# Mutating an antibody Fv against a lipocalin-like protein

The target is a lipocalin-like domain-containing protein from the *Pseudomonas fluorescens* group.

Target sequence: MKLTNPSQTLKPLVCELIGAWRLIEYSVVPLSSPTKHHPLGTRPEGLIIYEQHFMAVHIAGNPLATTAIARQPMAYSGHYTYDERNAVITHHIQLSTYEAWANTDQCRHISIEGNRLQLRSVNPITQDDQAVHATLVWEKQA

Starting Fv, numbered sequentially along each chain: VH: QVQLVESGAEVKKPGSSVKVSCKASGGTFNKYTISWVRQAPGRGLEWMGRFIPLYDRANYAQNFPGRVTITADKSTSTVYMELRSLTSDDTAVYYCARAKLFSALDVWGQGTMVTVSS VL: AIRMTQSPSTLSASVGDRVTITCRASQTVGISLAWYQQKPGKAPKLLIYDAVVLESGVPSRFSGSGSGTEFTLTISSLQPDDFATYYCQQYFGNYPRTFGQGTRLEIK

In silico complex, binder last:
Amino acid sequence: MKLTNPSQTLKPLVCELIGAWRLIEYSVVPLSSPTKHHPLGTRPEGLIIYEQHFMAVHIAGNPLATTAIARQPMAYSGHYTYDERNAVITHHIQLSTYEAWANTDQCRHISIEGNRLQLRSVNPITQDDQAVHATLVWEKQA
Amino acid sequence: QVQLVESGAEVKKPGSSVKVSCKASGGTFNKYTISWVRQAPGRGLEWMGRFIPLYDRANYAQNFPGRVTITADKSTSTVYMELRSLTSDDTAVYYCARAKLFSALDVWGQGTMVTVSS
Amino acid sequence: AIRMTQSPSTLSASVGDRVTITCRASQTVGISLAWYQQKPGKAPKLLIYDAVVLESGVPSRFSGSGSGTEFTLTISSLQPDDFATYYCQQYFGNYPRTFGQGTRLEIK
Repeated sequence: MKLTNPSQTLKPLVCELIGAWRLIEYSVVPLSSPTKHHPLGTRPEGLIIYEQHFMAVHIAGNPLATTAIARQPMAYSGHYTYDERNAVITHHIQLSTYEAWANTDQCRHISIEGNRLQLRSVNPITQDDQAVHATLVWEKQA
Repeated sequence: QVQLVESGAEVKKPGSSVKVSCKASGGTFNKYTISWVRQAPGRGLEWMGRFIPLYDRANYAQNFPGRVTITADKSTSTVYMELRSLTSDDTAVYYCARAKLFSALDVWGQGTMVTVSS
Repeated sequence: AIRMTQSPSTLSASVGDRVTITCRASQTVGISLAWYQQKPGKAPKLLIYDAVVLESGVPSRFSGSGSGTEFTLTISSLQPDDFATYYCQQYFGNYPRTFGQGTRLEIK
């Protein structure tokens, strides 16, 4: 349930973001081959947490995935900023199990409707020397 | 397997209202949104708004201020679009179409012709 | 609202031709862009979604490309069944959905 009048109390989208979210879909579309793949299968497992100043994410790997990055767990944390006008959330990553992302900014296009959150790569990301667009869909856990 | 079936053609007078129905079958009603898209003769497609059954909520395009209401009856898997204060500029085919929450319109109804004439 | 502008508005071509249709957004829509085909008297049909992904059952001669503000639909070898009007549409974020004005592909 939404707050009674989010425009009068808090910025609606930032307020809706705070909390814990369970991963329900992970898909990629490689730039070299425009076919959608689900590297973590039909039942991906992950948790992303946003609090007022920090975010943290942990995504379980799939040992059977065809890419090395998807075979390993992915966990990272840091600060974040939100550009509501352009629908961009930027993860200012401090710690990452994927070393290439430590101390980097990772921008995501964000959509929130009800208890669903979609995070989509703004720029292609590199997975095993291949550029892809990634889409993650999350469900709020209370 | 999935189908969207719209109500039949309508002829209306200026100033009146029209209510078009869209019955969804062969799928899970709550998994999808239902959008309404209209097309005047010889013209392009114009998104009017959508209904989100999971949250019992509608969103509207800004170029129909106060004239469009989109509602649903979940027990019959039917979405309704009502357009009020009709003018001859509202003569068009009215389509319903479905999409997952953050996605494209993958299934379309057959269209309902609404003619507004004096 | 996010304005979508297609070019050209009308395109004349022959069977076997390679054709391209361009869609430009007034601001970034990421990859949240679809292409539809519409034949006279028929409802639109989804061809391409997420800018590049081919909808099931759509012939492989159709392809999409682009991200951000510039997108292209390509038909590699035009068939008689492909003479139709084509629309792009954005579904970015929580913005109201908008269509391009359409591109009518005609027999030369």

All structures and binding effects described here are computed rather than measured.

## Light-chain Asn94→Lys

Each variant is compared with its parent, the best design so far. In the starting design, light-chain Asn94 of CDR-L3 hydrogen-bonds to the backbone of target Ile112. Its mutation to lysine is disfavored by the calculation. No reliable binding geometry emerges, but the longer, charged side chain may be unable to reproduce the amide's bond.

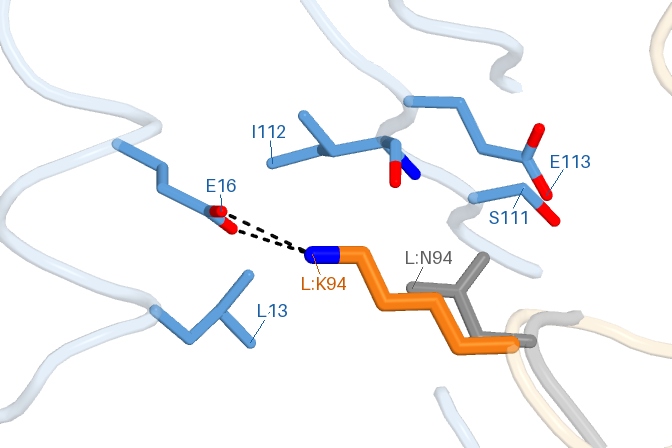
Light-chain Asn94→Lys near target Ser111, Ile112 and Glu113, with the old side chain in gray, the new one in orange and target residues in blue. Dashes in these pictures mark polar contacts in a single prediction; only those that persist from model to model count as bonds in the text.

## Light-chain Gly30→Ala

Light-chain Gly30, in CDR-L1, only grazes target His109. Alanine here is strongly disfavored by the calculation, and the complex cannot be modelled with confidence. Since only a methyl group is added, the loop may depend on glycine's small size or its unusual backbone freedom.

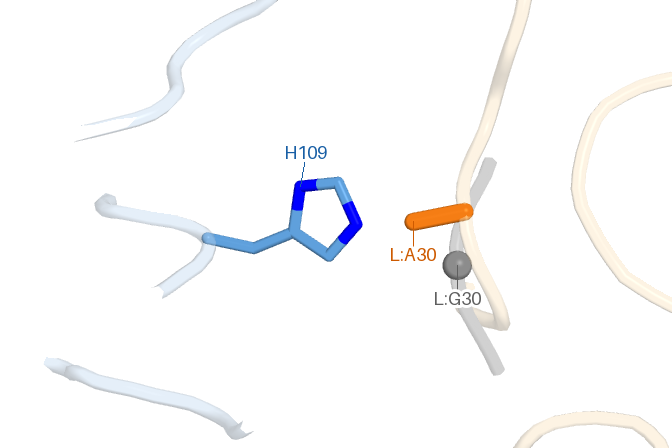
Light-chain Gly30→Ala beside target His109.

## Light-chain Gly30→Leu + Asn94→Asp

This variant replaces both the glycine near target His109 and the asparagine bonded to the target Ile112 backbone. The calculation strongly disfavors the pair, leaving the binding geometry uncertain. Leucine may aggravate the problem seen with alanine, while aspartate lacks the amide's hydrogen-bond donor. Their contributions cannot be separated.

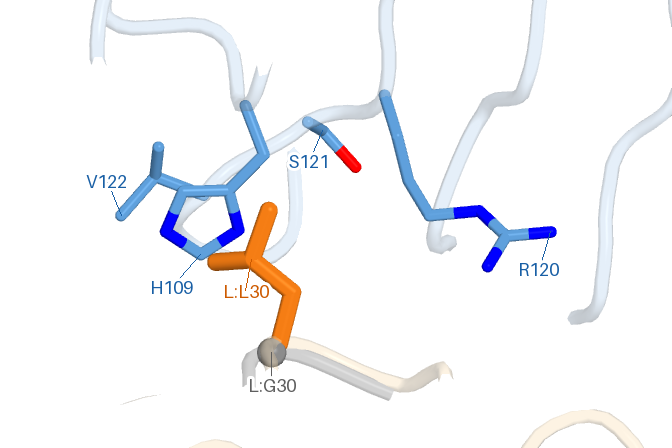
Light-chain Gly30→Leu, superimposed on the parent's pose, with target His109, Arg120, Ser121 and Val122.

## Light-chain Asp50→Gln

In CDR-L2, light-chain Asp50 forms salt bridges with target Lys36 and Arg120. Glutamine is heavily disfavored by the calculation, which finds no dependable arrangement for the complex. A neutral amide can hydrogen-bond but cannot balance positive charge, so the lost ion pairing is the likely cause.

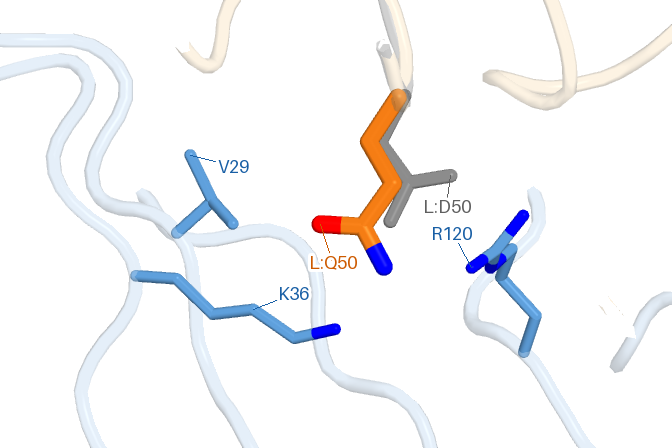
Light-chain Asp50→Gln, superimposed on the parent's pose, with target Val29, Lys36 and Arg120.

## Light-chain Ile31→Glu

Light-chain Ile31 of CDR-L1 rests against target Arg120 and His133. With glutamate in its place, the variant is strongly disfavored and its placement is uncertain. An acid beside an arginine can look attractive, but arginine also offers a hydrocarbon stem and a flat face. Isoleucine probably suits those surfaces, whereas a carboxylate is costly to remove from water.

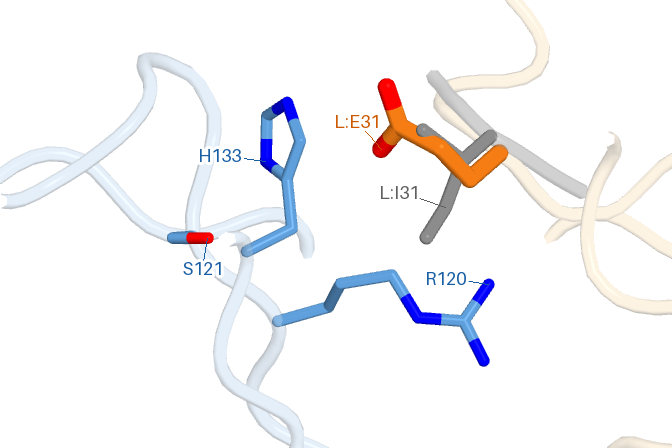
Light-chain Ile31→Glu with target Arg120, Ser121 and His133.

## Light-chain Tyr95→Arg

Light-chain Tyr95, in CDR-L3, hydrogen-bonds to the backbone of target Arg85, a helical residue. The calculation disfavors arginine by a wide margin and yields no trustworthy model of the contacts. Arginine can also donate hydrogen bonds, so the cost may lie in exchanging a rigid ring for a flexible, charged chain.

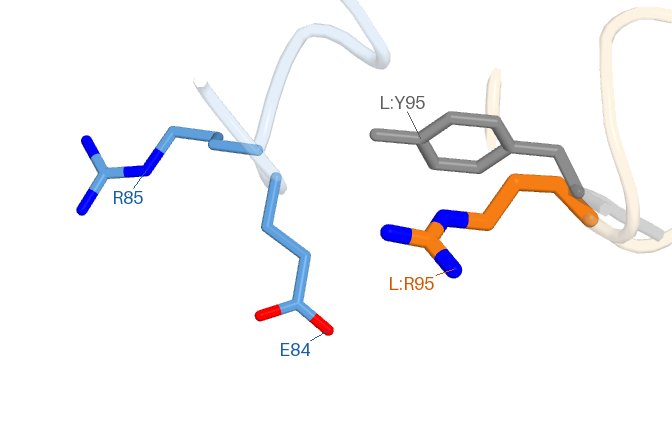
Light-chain Tyr95→Arg, superimposed on the parent's pose, with target Glu84 and Arg85.

## Light-chain Ser32→Phe + Gly93→Pro

Light-chain Ser32 in CDR-L1 hydrogen-bonds to target Arg120, while light-chain Gly93 in CDR-L3 brushes target Ile110 and Ser111. Together, the mutations are favored by the calculation, and this variant becomes the parent.

Light-chain Phe32 lies against target His109 and Arg120, and Pro93 meets target Ala87 and Ser111. The Fv shifts, bringing light-chain Phe92 against target Asn86. Heavy-chain Ile52 and Tyr55 lose their packing with target Glu113, and Tyr55 loses a hydrogen bond to target Asn115. The added nonpolar contact, perhaps with a stiffer CDR-L3, appears to outweigh these losses, although neither mutation can be credited alone.

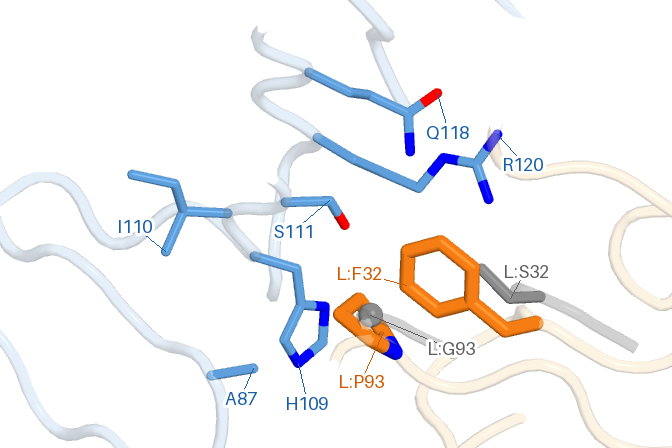
Light-chain Ser32→Phe + Gly93→Pro with target Ala87, His109, Ser111 and Arg120.

## Light-chain Phe32→Glu

The newly introduced light-chain Phe32 contacts target His109 and Arg120. Changing it to glutamate is disfavored by the calculation. Glu32 does form a salt bridge with target Arg120, but the packing against His109 is gone. An ion pair seems to be worth less here than an aromatic face, possibly because light-chain Asp50 already offers the arginine a countercharge.

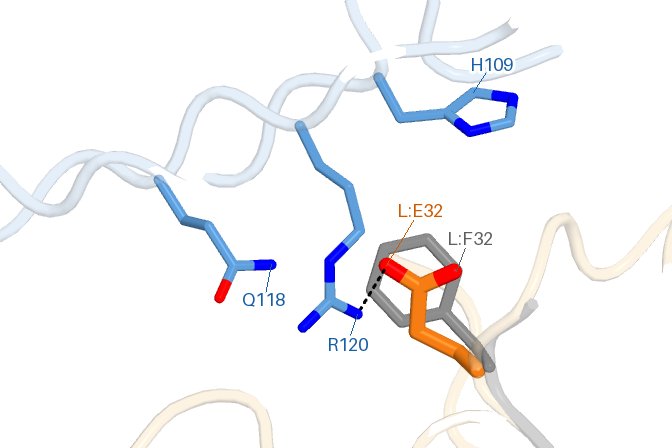
Light-chain Phe32→Glu with target His109, Gln118 and Arg120.

## Heavy-chain Lys100→Glu

Heavy-chain Lys100, in CDR-H3, has no persistent contact with the target. The calculation strongly favors reversing its charge, and Glu100 is carried forward in the new parent.

The glutamate makes no lasting target contact either, although heavy-chain Tyr55 regains its packing with target Glu113. These contacts do not explain so large a gain. Longer-range attraction to target Arg116 and Arg120, or an effect on the shape of CDR-H3, is possible but unproven.

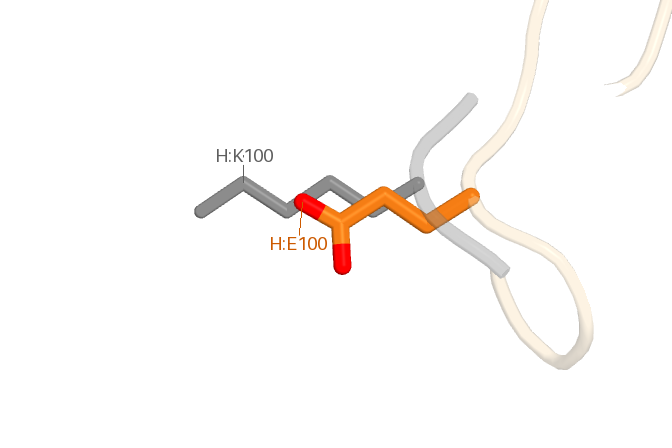
Heavy-chain Lys100→Glu, with no target residue close enough to be drawn.

## Light-chain Tyr95→Arg in the current parent

Light-chain Tyr95 still bonds to the backbone of target Arg85. In this background, too, arginine is strongly disfavored by the calculation. This time the model shows light-chain Arg95 making the same backbone bond, so that bond alone is insufficient. The ring's shape may matter, or a positive charge may be unwelcome near the target arginine.

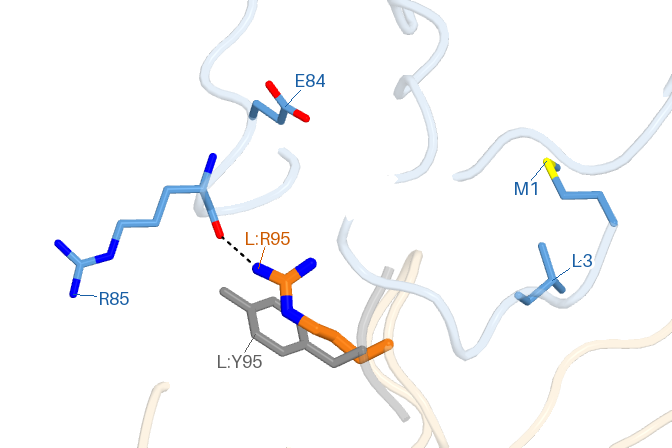
Light-chain Tyr95→Arg with target Met1, Leu3, Glu84 and Arg85.

## Heavy-chain Tyr55→Phe

In the current parent, heavy-chain Tyr55 of CDR-H2 covers target Glu113, Gly114 and Asn115, at a turn between strands, and hydrogen-bonds to Asn115. Removing its hydroxyl is disfavored by the calculation. Phenylalanine keeps the packing and also reaches target Arg116, but the hydrogen bond disappears, and heavy-chain Phe102 loses contact with target Ile112. This polar turn seems to prefer a partner that can hydrogen-bond.

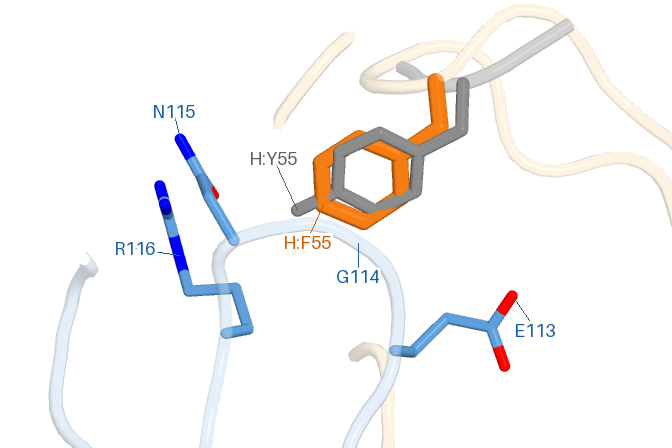
Heavy-chain Tyr55→Phe with target Glu113, Gly114, Asn115 and Arg116.

## Light-chain Ile31→Glu + Phe32→Leu

These light-chain neighbors flank target Arg120, with Ile31 also touching target His133 and Phe32 touching target His109. The double mutation is heavily disfavored, and no convincing complex is predicted. Glu31 was costly by itself in the starting design and may account for the result, so little can be concluded about leucine at position 32.

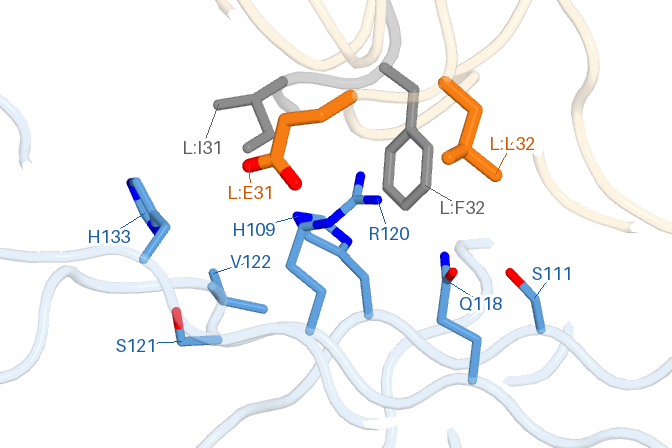
Light-chain Ile31→Glu + Phe32→Leu with target His109, Arg120 and His133.

## Light-chain Gly30→Thr + Tyr95→Thr

Light-chain Gly30 skims target His109, and light-chain Tyr95 bonds to the target Arg85 backbone. Threonine at both positions is strongly disfavored by the calculation.

Thr30 presses against target His109, Thr95 makes no stable contact, and the Fv moves. Heavy-chain Leu54 gains contact with target Arg116, and light-chain Leu54 with target Pro34. However, light-chain Phe32 leaves target His109 and Arg120, and light-chain Ile31 leaves target His133. A side chain at position 30 may displace the loop, and threonine is probably too short at 95. Either could contribute.

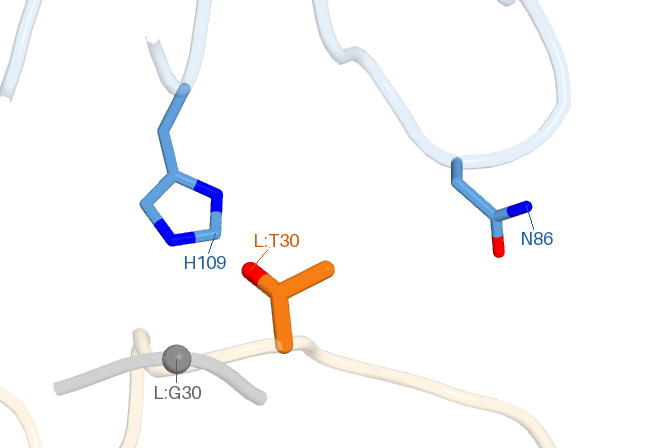
Light-chain Gly30→Thr with target Asn86 and His109.

## Light-chain Tyr49→Arg + Leu54→Val

Light-chain Tyr49, a framework residue, lightly touches target Lys36, and light-chain Leu54 in CDR-L2 has marginal contact with target Pro34. The calculation strongly disfavors this variant and cannot place it reliably. Such faint contacts hardly explain the loss. Arginine might repel target Lys36, or either mutation might disturb CDR-L2.

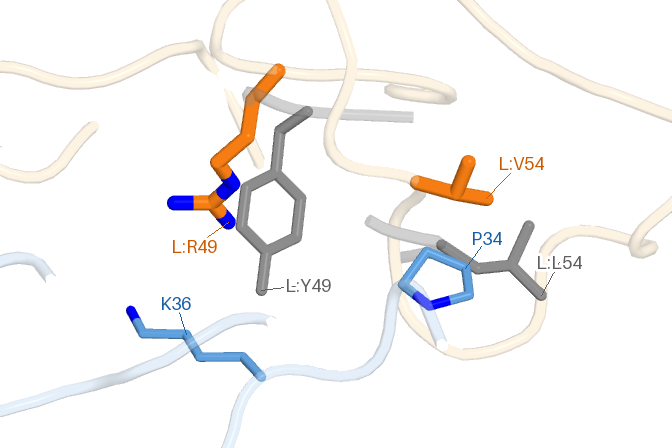
Light-chain Tyr49→Arg + Leu54→Val with target Pro34 and Lys36.

## Heavy-chain Phe102→Ala

Heavy-chain Phe102 of CDR-H3 lies across two target strands, touching Ser111, Ile112, Glu113, Arg116 and Gln118. Truncation to alanine is strongly disfavored by the calculation.

Alanine only skirts target Gln118 and Arg120, and the Fv repositions. Light-chain Ile31 loses target Arg120 and His133, light-chain Phe92 loses target Ala87, and light-chain Asn94 now meets target Leu10 and Lys11. Changes this widespread suggest that the ring anchors the whole interface.

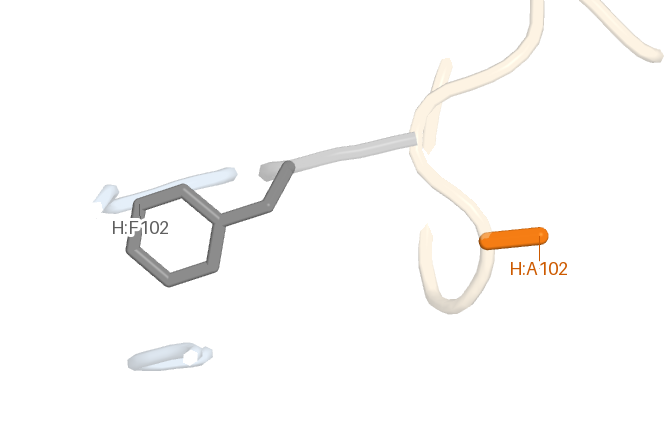
Heavy-chain Phe102→Ala, with the parent superimposed on the new pose and no target residue close enough to be drawn.

## Heavy-chain Tyr55→Asn

Heavy-chain Tyr55 covers the target turn from Glu113 to Asn115 and hydrogen-bonds to Asn115. Asparagine is favored by the calculation and is retained in the new parent.

Asn55 gives up the ring's packing but hydrogen-bonds to target Glu113, while heavy-chain Leu54 settles against target Arg116. Both tyrosine and asparagine outperform phenylalanine, suggesting that a polar group matters more here than bulk. The smaller residue may also let its neighbor approach the target.

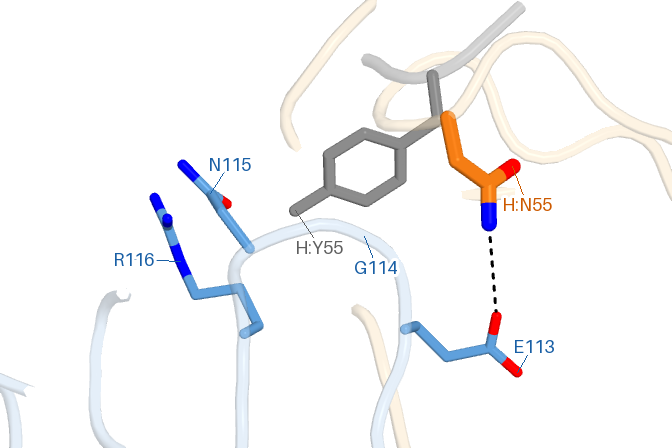
Heavy-chain Tyr55→Asn with target Glu113, Gly114, Asn115 and Arg116.

## Heavy-chain Arg50→Asn + light-chain Pro93→Tyr

Heavy-chain Arg50 in CDR-H2 forms a salt bridge with target Glu113, and light-chain Pro93 nestles against target Ala87, Ile110 and Ser111. Replacing both is heavily disfavored by the calculation, with the binding geometry unresolved. Asparagine cannot supply the ion pair, and tyrosine may be too large for proline's place, but the variant does not distinguish these effects.

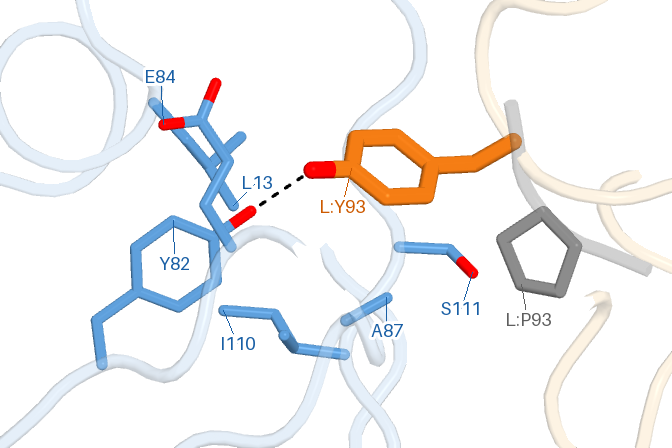
Light-chain Pro93→Tyr with target Tyr82, Ala87, Ile110 and Ser111.

## The resulting design

The best design carries heavy-chain Tyr55→Asn + Lys100→Glu and light-chain Ser32→Phe + Gly93→Pro. The calculation strongly favors it over the starting Fv and predicts its interface with confidence.

Final sequences: VH: QVQLVESGAEVKKPGSSVKVSCKASGGTFNKYTISWVRQAPGRGLEWMGRFIPLNDRANYAQNFPGRVTITADKSTSTVYMELRSLTSDDTAVYYCARAELFSALDVWGQGTMVTVSS VL: AIRMTQSPSTLSASVGDRVTITCRASQTVGIFLAWYQQKPGKAPKLLIYDAVVLESGVPSRFSGSGSGTEFTLTISSLQPDDFATYYCQQYFPNYPRTFGQGTRLEIK

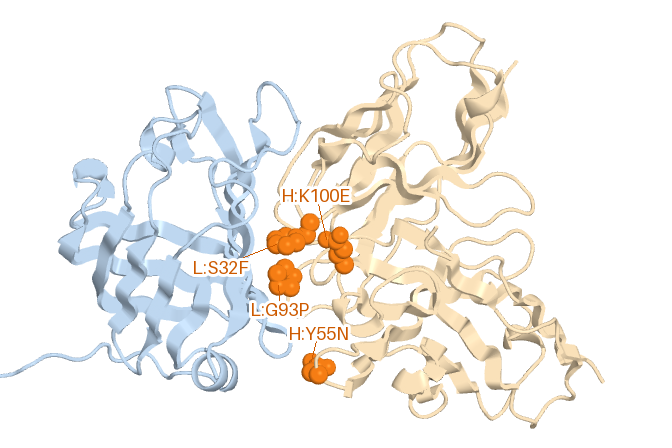
The final complex, with the target in pale blue, the binder in pale orange and side chains that differ from the start as orange spheres.

## What this target wants from a binder

The predictions favor nonpolar side chains laid across the target's strands. Heavy-chain Phe102 is the apparent anchor, spanning target Ser111 to Glu113 and Arg116 to Gln118, with heavy-chain Leu101 and Leu54 also meeting Arg116. Light-chain Ile31 and Phe32 provide aliphatic and aromatic surfaces for target Arg120, His133 and His109. Light-chain Phe92 and the compact Pro93 cover the region around target Ala87.

Polar partners are favored at particular sites. Target Arg120 pairs with an acid at light-chain 50, and target Glu113 pairs with heavy-chain Arg50 and the small amide of Asn55, although Arg50 was never mutated alone. Light-chain Tyr95 bonds to the target Arg85 backbone, and light-chain Asn94 now bonds to target Tyr82. Glutamate is strongly preferred to lysine at heavy-chain 100, despite making no steady contact.

The predictions argue against enlarging light-chain Gly30, neutralizing light-chain Asp50, removing the ring of heavy-chain Phe102, or putting a positive charge at light-chain 94 or 95. They also disfavor acids at light-chain 31 and 32, where nonpolar contact with target Arg120 and the neighboring histidines appears to serve better than another negative charge.